Researcher: The target is the bacterial CRISPR-associated endoribonuclease Cas2: MRNAFLVAYDVADPKRLRRTYQKMLGFGDPLQYSVFHCELSPVEKQLLKETLWETLDWKEDRVMLVDLGPVGPGSRRRVEFWGQPRLPLDRREAVVV

The starting design is an 83-residue minibinder: MRRAREYVKALFEAFPGESREAKAFVLLVAARLFRASAESPEKAERQFRAFIEANPDIVKESPLSADELLERFRRELRELESQ

Modelled complex:
């Protein structure tokens, strides 16, 4: 089963930004340069996470992933933030719902 | 491409419980989506304002007021246009 995801990223380094964009083309379609619509199985979602972990600098970069639910009808929503958190005082962590 | 309104609605429906900093990132993404779908930044702002007015339940469940959301949205649009 595949879910639709909105994947957005903010990458500080221009070379890393271009590299990230190229990697993301393997996972989905751009809505604009740093915002993608991806349709991913659980295995593909894990592969995306691993790819971005290898590509990004988690001290400077951040990713937001929104689970839009199963491809087709669905209402489930959750948000994950990867990389540098903009959270109150707490350390970075992945949010899984 | 998907319609910006659908993506922004999904962002705000996933929004509850997130920190002020996470909400700023959500608003940056919303600004990018509305700007990409609009002919100008002025139109993007009008579209976001119309979205807020059409979706009061989303705003009511937000920790931010409608005015605060609009002000942050304008800030993110200015950042995008200055690049």
């Amino acid at each position: 089963m595949r879910n639709a995801f909105l994947v957005a990223y903010d990458v500080a380094d221009p070379k890393r930004l271009r590299r990230t964009y190229q990697k993301m083309l393997g996972f989905g379609d751009p809505l604009q340069y740093s915002v993608f619509h991806c349709e991913l199985s659980p295995v593909e979602k894990q592969l995306l996470k691993e790819t971005l972990w290898e590509t990004l600098d988690w001290k400077e970069d951040r990713v937001m992933l929104v689970d839009l639910g199963p491809v087709g009808p669905g209402s489930r929503r959750r948000v994950e933030f990867w990389g540098q958190p903009r959270l109150p005082l707490d350390r970075r962590e992945a949010v899984v719902v | 491409m998907r319609r910006a309104r659908e993506y922004v609605k999904a962002l705000f429906e996933a929004f509850p419980g997130e920190s002020r900093e996470a909400k700023a990132f959500v608003l940056l993404v919303a600004a990018r989506l509305f700007r990409a779908s609009a002919e100008s930044p002025e139109k993007a702002e009008r579209q976001f304002r119309a979205f807020i007015e059409a979706n009061p339940d989303i705003v009511k469940e937000s920790p931010l007021s409608a005015d605060e959301l609009l002000e942050r949205f304008r800030r993110e649009l200015r950042e995008l246009e200055s690049q």

What does the site look like?

Modeller: The structures and binding effects, however plausible, are all computed, not measured. The binder's first two helices lie across target strands bearing hydrophobic L6, L31, V35, M64 and F81. Binder Y7 and L11 reach them from helix 1, and F25, V26, V29 and L33 from helix 2. Binder E13 forms a salt bridge with target R77, and binder R32 hydrogen-bonds to target S34 and the backbone of Y9.

Researcher: Call the best design so far the incumbent. In the first trial, how does F25K+L33H alter the interaction?

Modeller: The predicted interaction is diminished. Binder F25 lay against target Y9, D10, R62, V63, M64 and F81, and binder L33 against target L31 and V35. Putting polar groups on these surfaces probably carries a desolvation cost, but the variant has no reliable pose to show it.

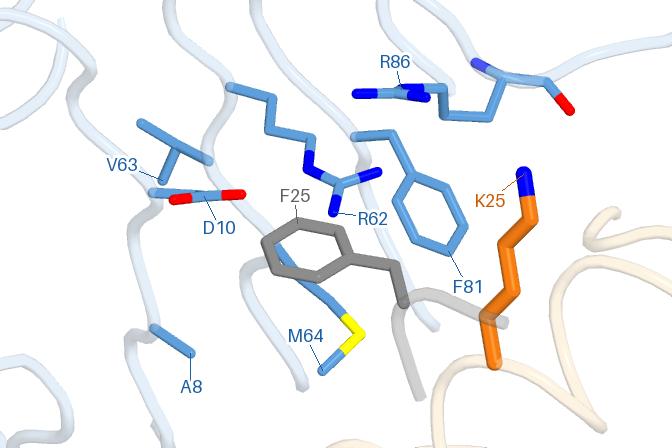
F25K laid onto the incumbent's pose, with the old side chain gray, the new one orange and target residues, including D10, M64 and F81, blue. These views use one predicted model apiece and draw its polar contacts as dashes; a bond that most other predictions lack is treated as absent in the text.

Researcher: What does L11V+F25Y do to complex formation?

Modeller: It is predicted to be disfavoured. Binder L11 touched target L6, M64 and V66, which the shorter valine may not reach, while tyrosine adds a hydroxyl that needs a partner. The new contacts are uncertain, and either swap could be responsible.

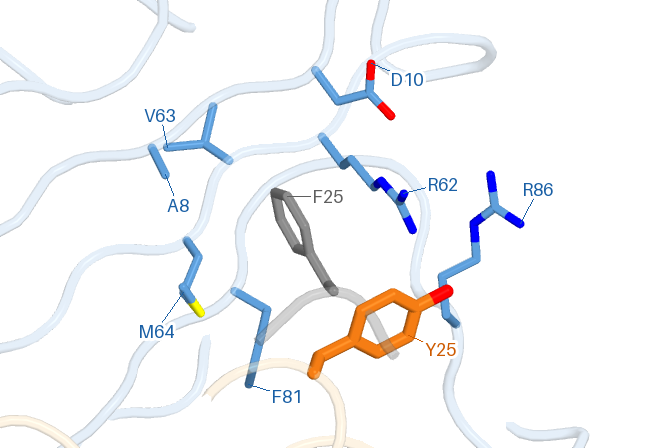
F25Y overlaid on the incumbent's pose, near target R62, M64 and F81.

Researcher: Which direction does binding move with M1D+L33F?

Modeller: Downward, in the prediction. Binder M1 and L33 both leaned on target L31. Aspartate would bring charge to that hydrophobic spot, and phenylalanine might crowd it, though the variant cannot be placed well enough to tell.

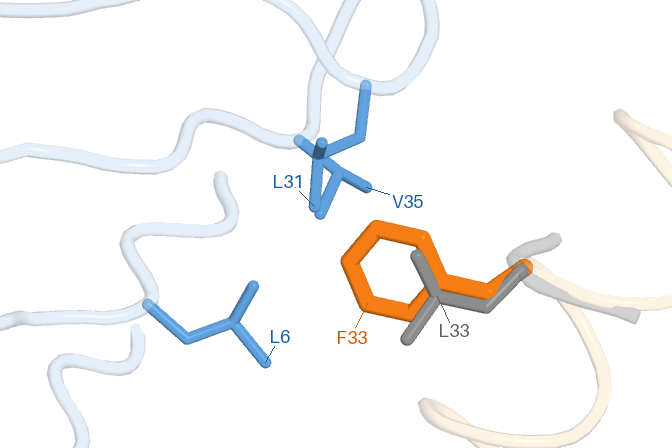
L33F on the incumbent's pose, beside target L6, L31 and V35.

Researcher: Does Y7N+L33R leave affinity intact?

Modeller: No, predicted affinity drops. Binder Y7 nestled among target L6, L31, H37 and L68, with a hydrogen bond to H37. No dependable pose emerges, but asparagine would give up the ring's broad surface, and arginine would put a charge among nonpolar neighbours.

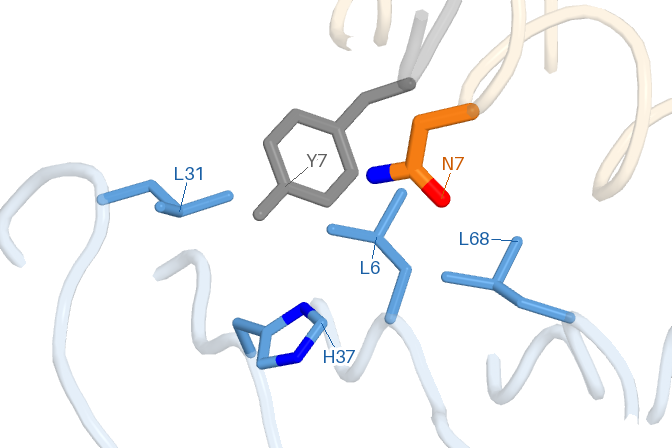
Y7N superimposed on the incumbent's pose, with target L6, L31, H37 and L68.

Researcher: Will A10L+L33S bind better, worse or about equally?

Modeller: Worse, as modelled. Binder A10 sat against target R77, where leucine may be too bulky. Serine at binder 33 would offer little to target L31 and V35. Both are inferences from the old contacts, since the new placement is unclear.

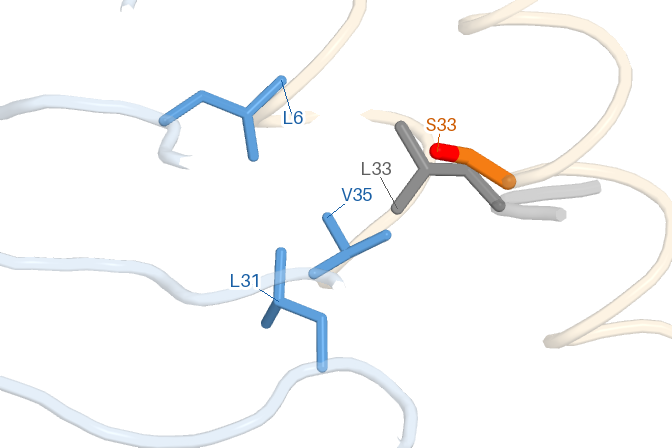
L33S set onto the incumbent's pose, facing target L6, L31 and V35.

Researcher: Quick check on R2K+F25S: gain, loss or wash?

Modeller: A predicted loss. Binder R2 had no lasting contact with the target, and lysine keeps its charge. Removing the binder's F25 ring from target M64 and F81 is the likelier cause, although it isn't isolated and the variant's pose is unresolved.

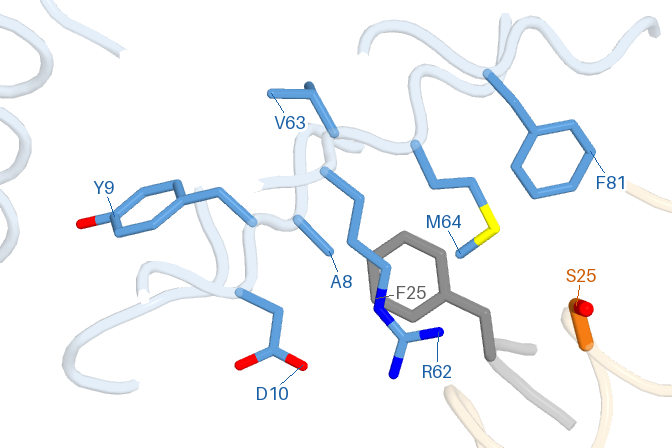
F25S on the incumbent's pose, among target Y9, D10, M64 and F81.

Researcher: How does F12L alter the interaction?

Modeller: Its predicted strength is about unaltered, so the starting design remains the incumbent. Neither side chain at binder 12 steadily touches the target. The pose shifts and binder R32 gains a salt bridge to target D10, without an evident net benefit.

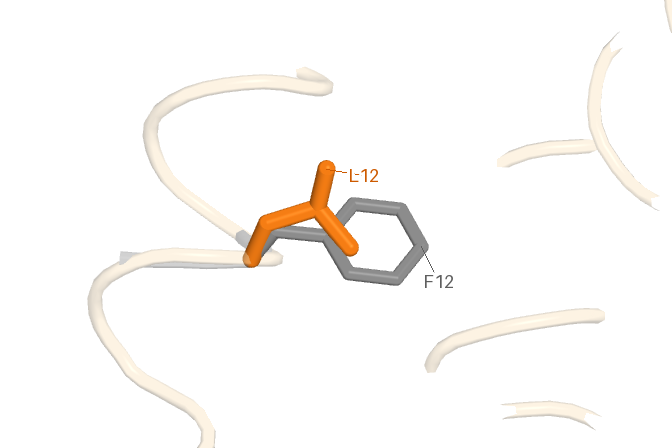
F12L, with no target residue near enough to draw.

Researcher: What is the outlook for complex formation with Y7W+E13I?

Modeller: It is expected to be disfavoured. Tryptophan may not fit where binder Y7 hydrogen-bonded to target H37, and isoleucine cannot keep binder E13's salt bridge to target R77. There is no trustworthy pose, and the swaps' effects can't be separated.

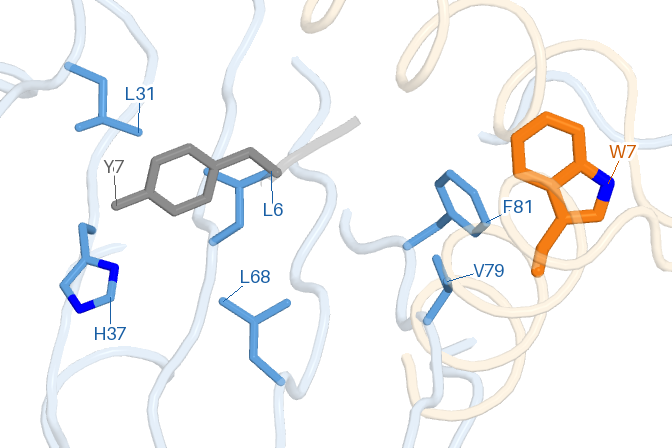
Y7W laid over the incumbent's pose, near target L6, L31, H37 and L68.

Researcher: Which way does binding go with A14E+L28R?

Modeller: Downward, by the prediction. Binder A14 rested on target V79, a poor neighbour for a carboxylate. Binder L28 only grazed target D10 and R62, so arginine could meet either attraction or repulsion. Where this variant sits is uncertain.

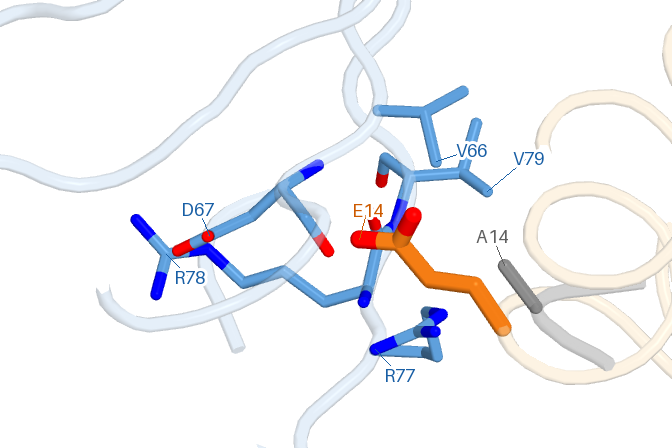
A14E on the incumbent's pose, beside target V66, R77 and V79.

Researcher: Is affinity intact after A36G?

Modeller: Predicted affinity actually increases, and this becomes the incumbent. Binder A36 pressed on target Q32, which glycine merely brushes. The pose shifts, and binder A10, E18 and E21 lose their contacts with target R77, F81 and R86, respectively. Removing the methyl may let the helix settle differently, but the contacts don't explain the gain.

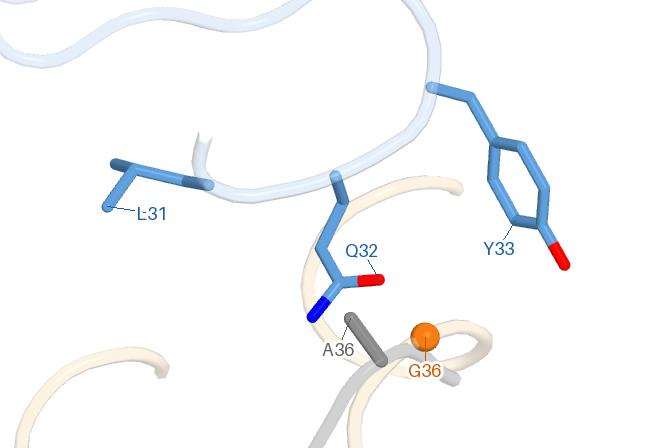
A36G next to target L31, Q32 and Y33.

Researcher: Will E18Q+P63S bind better, worse or about equally?

Modeller: Better, as computed, and both swaps are kept. Binder E18 had no steady partner in the incumbent, whereas Q18 lies against target F81, plausibly because a neutral amide suits an aromatic surface better than a carboxylate does. Binder 63 stays off the target, though it could contribute indirectly.

The pose moves again. Binder A10 regains target R77, and the binder's G36 backbone hydrogen-bonds to target Q32. Against that, binder L11 leaves target M64, binder L33 leaves target L31, and binder E76 approaches the like-charged target D10.

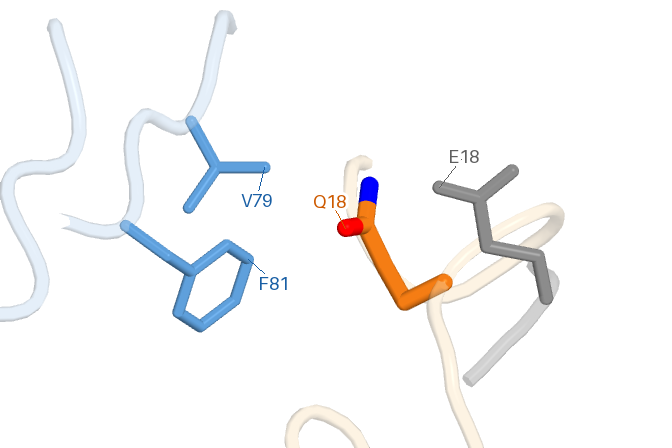
E18Q alongside target V79 and F81.

Researcher: E13Y+F25Y: gain, loss or wash?

Modeller: A large predicted loss. Binder E13's salt bridge to target R77 is forfeited, and binder 25 again brings a hydroxyl toward the surface around target M64. No reliable pose results. Both trials containing F25Y lose ground, suggesting a preference for phenylalanine, but neither tests that swap alone.

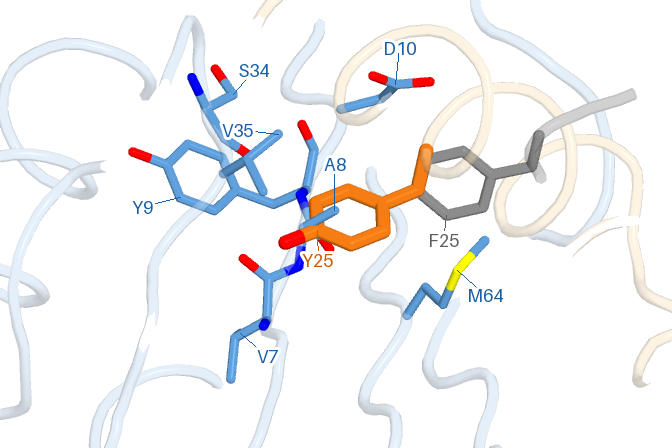
F25Y overlaid on the incumbent's pose, with target A8, Y9, D10, V35 and M64.

Researcher: How does V26I+L80E change the interaction?

Modeller: The modelled interaction is enhanced, and both swaps join the incumbent. Binder V26 touched target M64; isoleucine keeps that contact and also reaches target F81, so its extra carbon may fill a gap. Binder 80, in helix 5, meets target Y33 as either leucine or glutamate. The added packing is an appealing explanation, but the credit belongs to the pair.

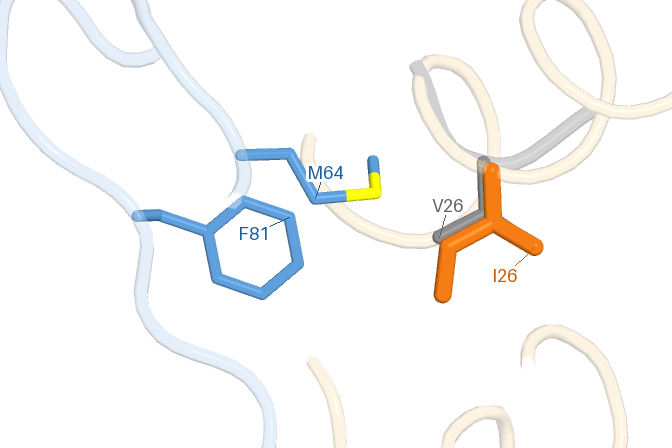
V26I beside target M64 and F81.

Researcher: What happens to complex formation with D67E?

Modeller: It is predicted to be favoured, so the swap is carried forward. Neither residue at binder 67 has a steady target partner, so the contacts give no reason. Glutamate generally suits helices better than aspartate and might stabilise helix 5.

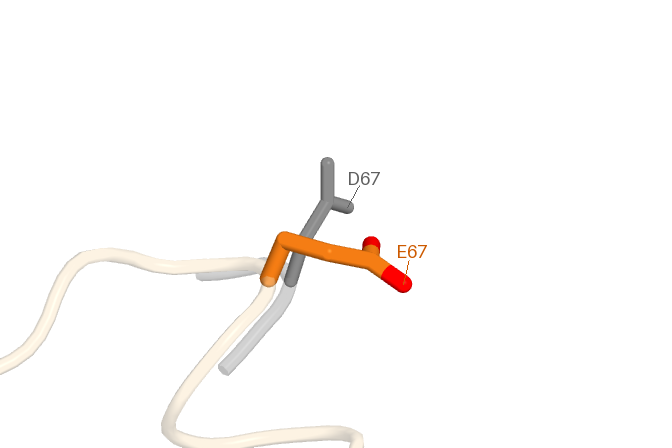
D67E, with no target residue within drawing range.

Researcher: Where does binding move with A30V+I52L?

Modeller: Steeply downward, in the prediction. Neither binder A30 in helix 2 nor I52 in helix 3 steadily engaged the target, and the variant can't be placed with confidence. The changes in bulk and branching may disturb the binder's own packing.

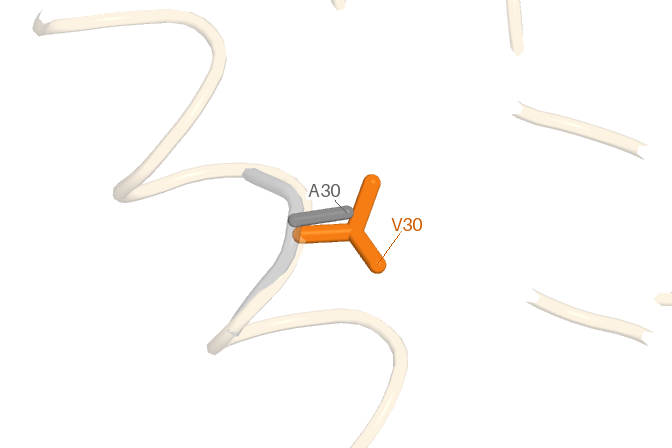
A30V, with no target residue close enough to show.

Researcher: Does P16E leave affinity intact?

Modeller: No, computed affinity drops. This binder loop position has no persistent target contact before or after. Proline's rigidity may help shape the turn between helices 1 and 2, but that is conjecture.

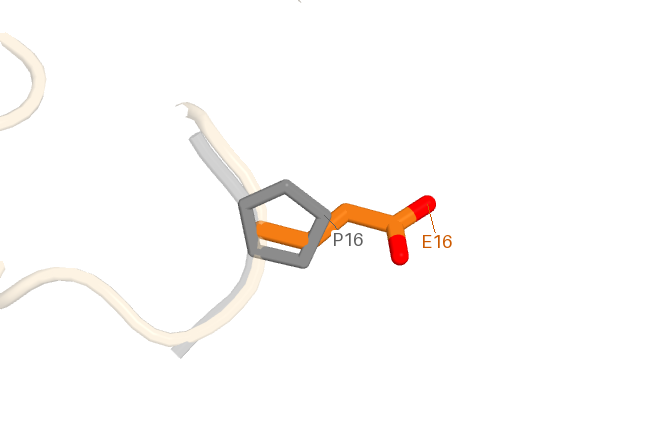
P16E, with the target too distant to draw.

Researcher: On the present incumbent, will F12L bind better, worse or about equally?

Modeller: Worse, as predicted, whereas it made little difference to the starting design. Binder 12 still holds no steady target contact with either side chain. Perhaps the ring supports the helices in their present arrangement. A swap tolerated in one background can be costly in another.

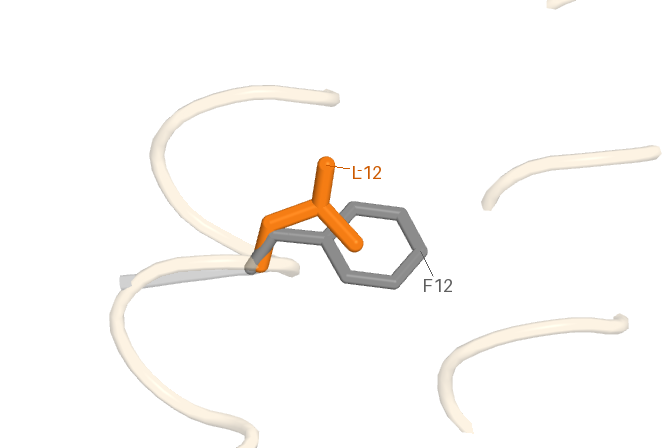
F12L, again with no target residue near enough to appear.

Researcher: And Q18L: gain, loss or wash?

Modeller: A large predicted loss. Binder Q18 lay against target F81, and leucine might seem a natural partner for that ring, yet the variant has no convincing pose. The loop may need a polar residue that tolerates solvent, as glutamate and glutamine both do. The contacts alone don't settle it.

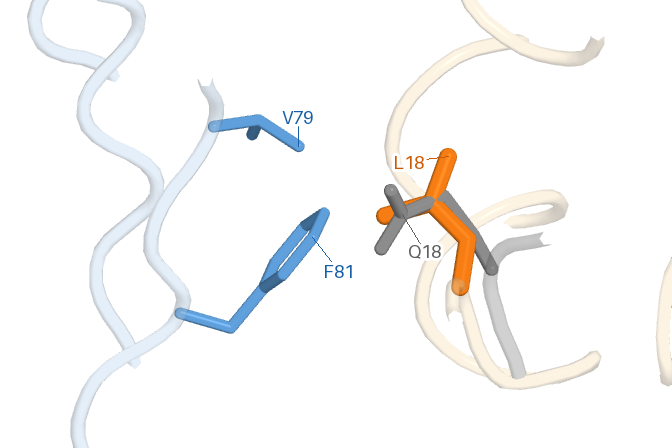
Q18L laid onto the incumbent's pose, near target V79 and F81.

Researcher: Which design comes out best overall?

Modeller: The one carrying E18Q+V26I+A36G+P63S+D67E+L80E. Its interface is confidently modelled, and it is predicted to bind far better than the start: MRRAREYVKALFEAFPGQSREAKAFILLVAARLFRGSAESPEKAERQFRAFIEANPDIVKESSLSAEELLERFRRELREEESQ

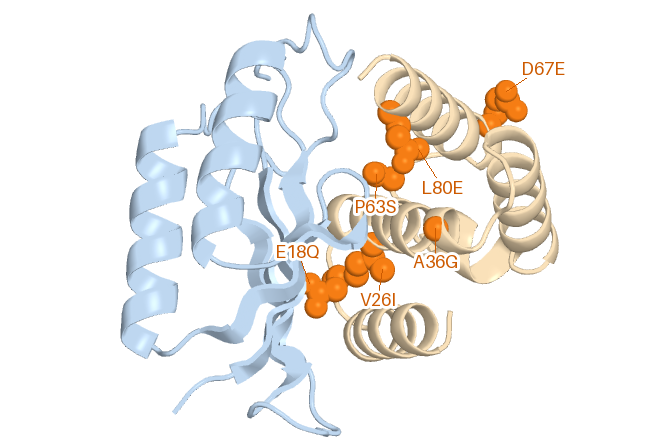
The whole final complex, with the target pale blue, the binder pale orange and side chains that differ from the start as orange spheres.

Researcher: So what does this target want from a binder?

Modeller: The predictions favour closely fitted hydrophobic side chains over its strands. Binder F25 and I26 cover target M64 and F81. Binder Y7, L11 and L33 gather on target L6, with the tyrosine also hydrogen-bonding to target H37. Small binder residues A10, A14, A22 and V29 meet target R77, V79, F81 and A8, respectively.

Polar residues surround that core. Binder E13 pairs with target R77, binder Q18 rests on target F81, and binder R32 engages target D10 and the Y9 backbone. From helix 5, binder R72 and R75 hydrogen-bond to the target backbone at P88 and L89, and binder E79 forms salt bridges with target R91 and R92, though no trial swaps those helix 5 residues.

The predictions also favour glycine at binder 36 and glutamate at 67, and keeping F12, P16 and the A30 and I52 pair, although none of these has a steady target contact in the final design. They disfavour leucine at binder 18 and every variant that replaces binder Y7, E13, F25 or L33, even with another aromatic or hydrophobic residue. Those replacements all come in paired swaps, so each position's own share remains an inference.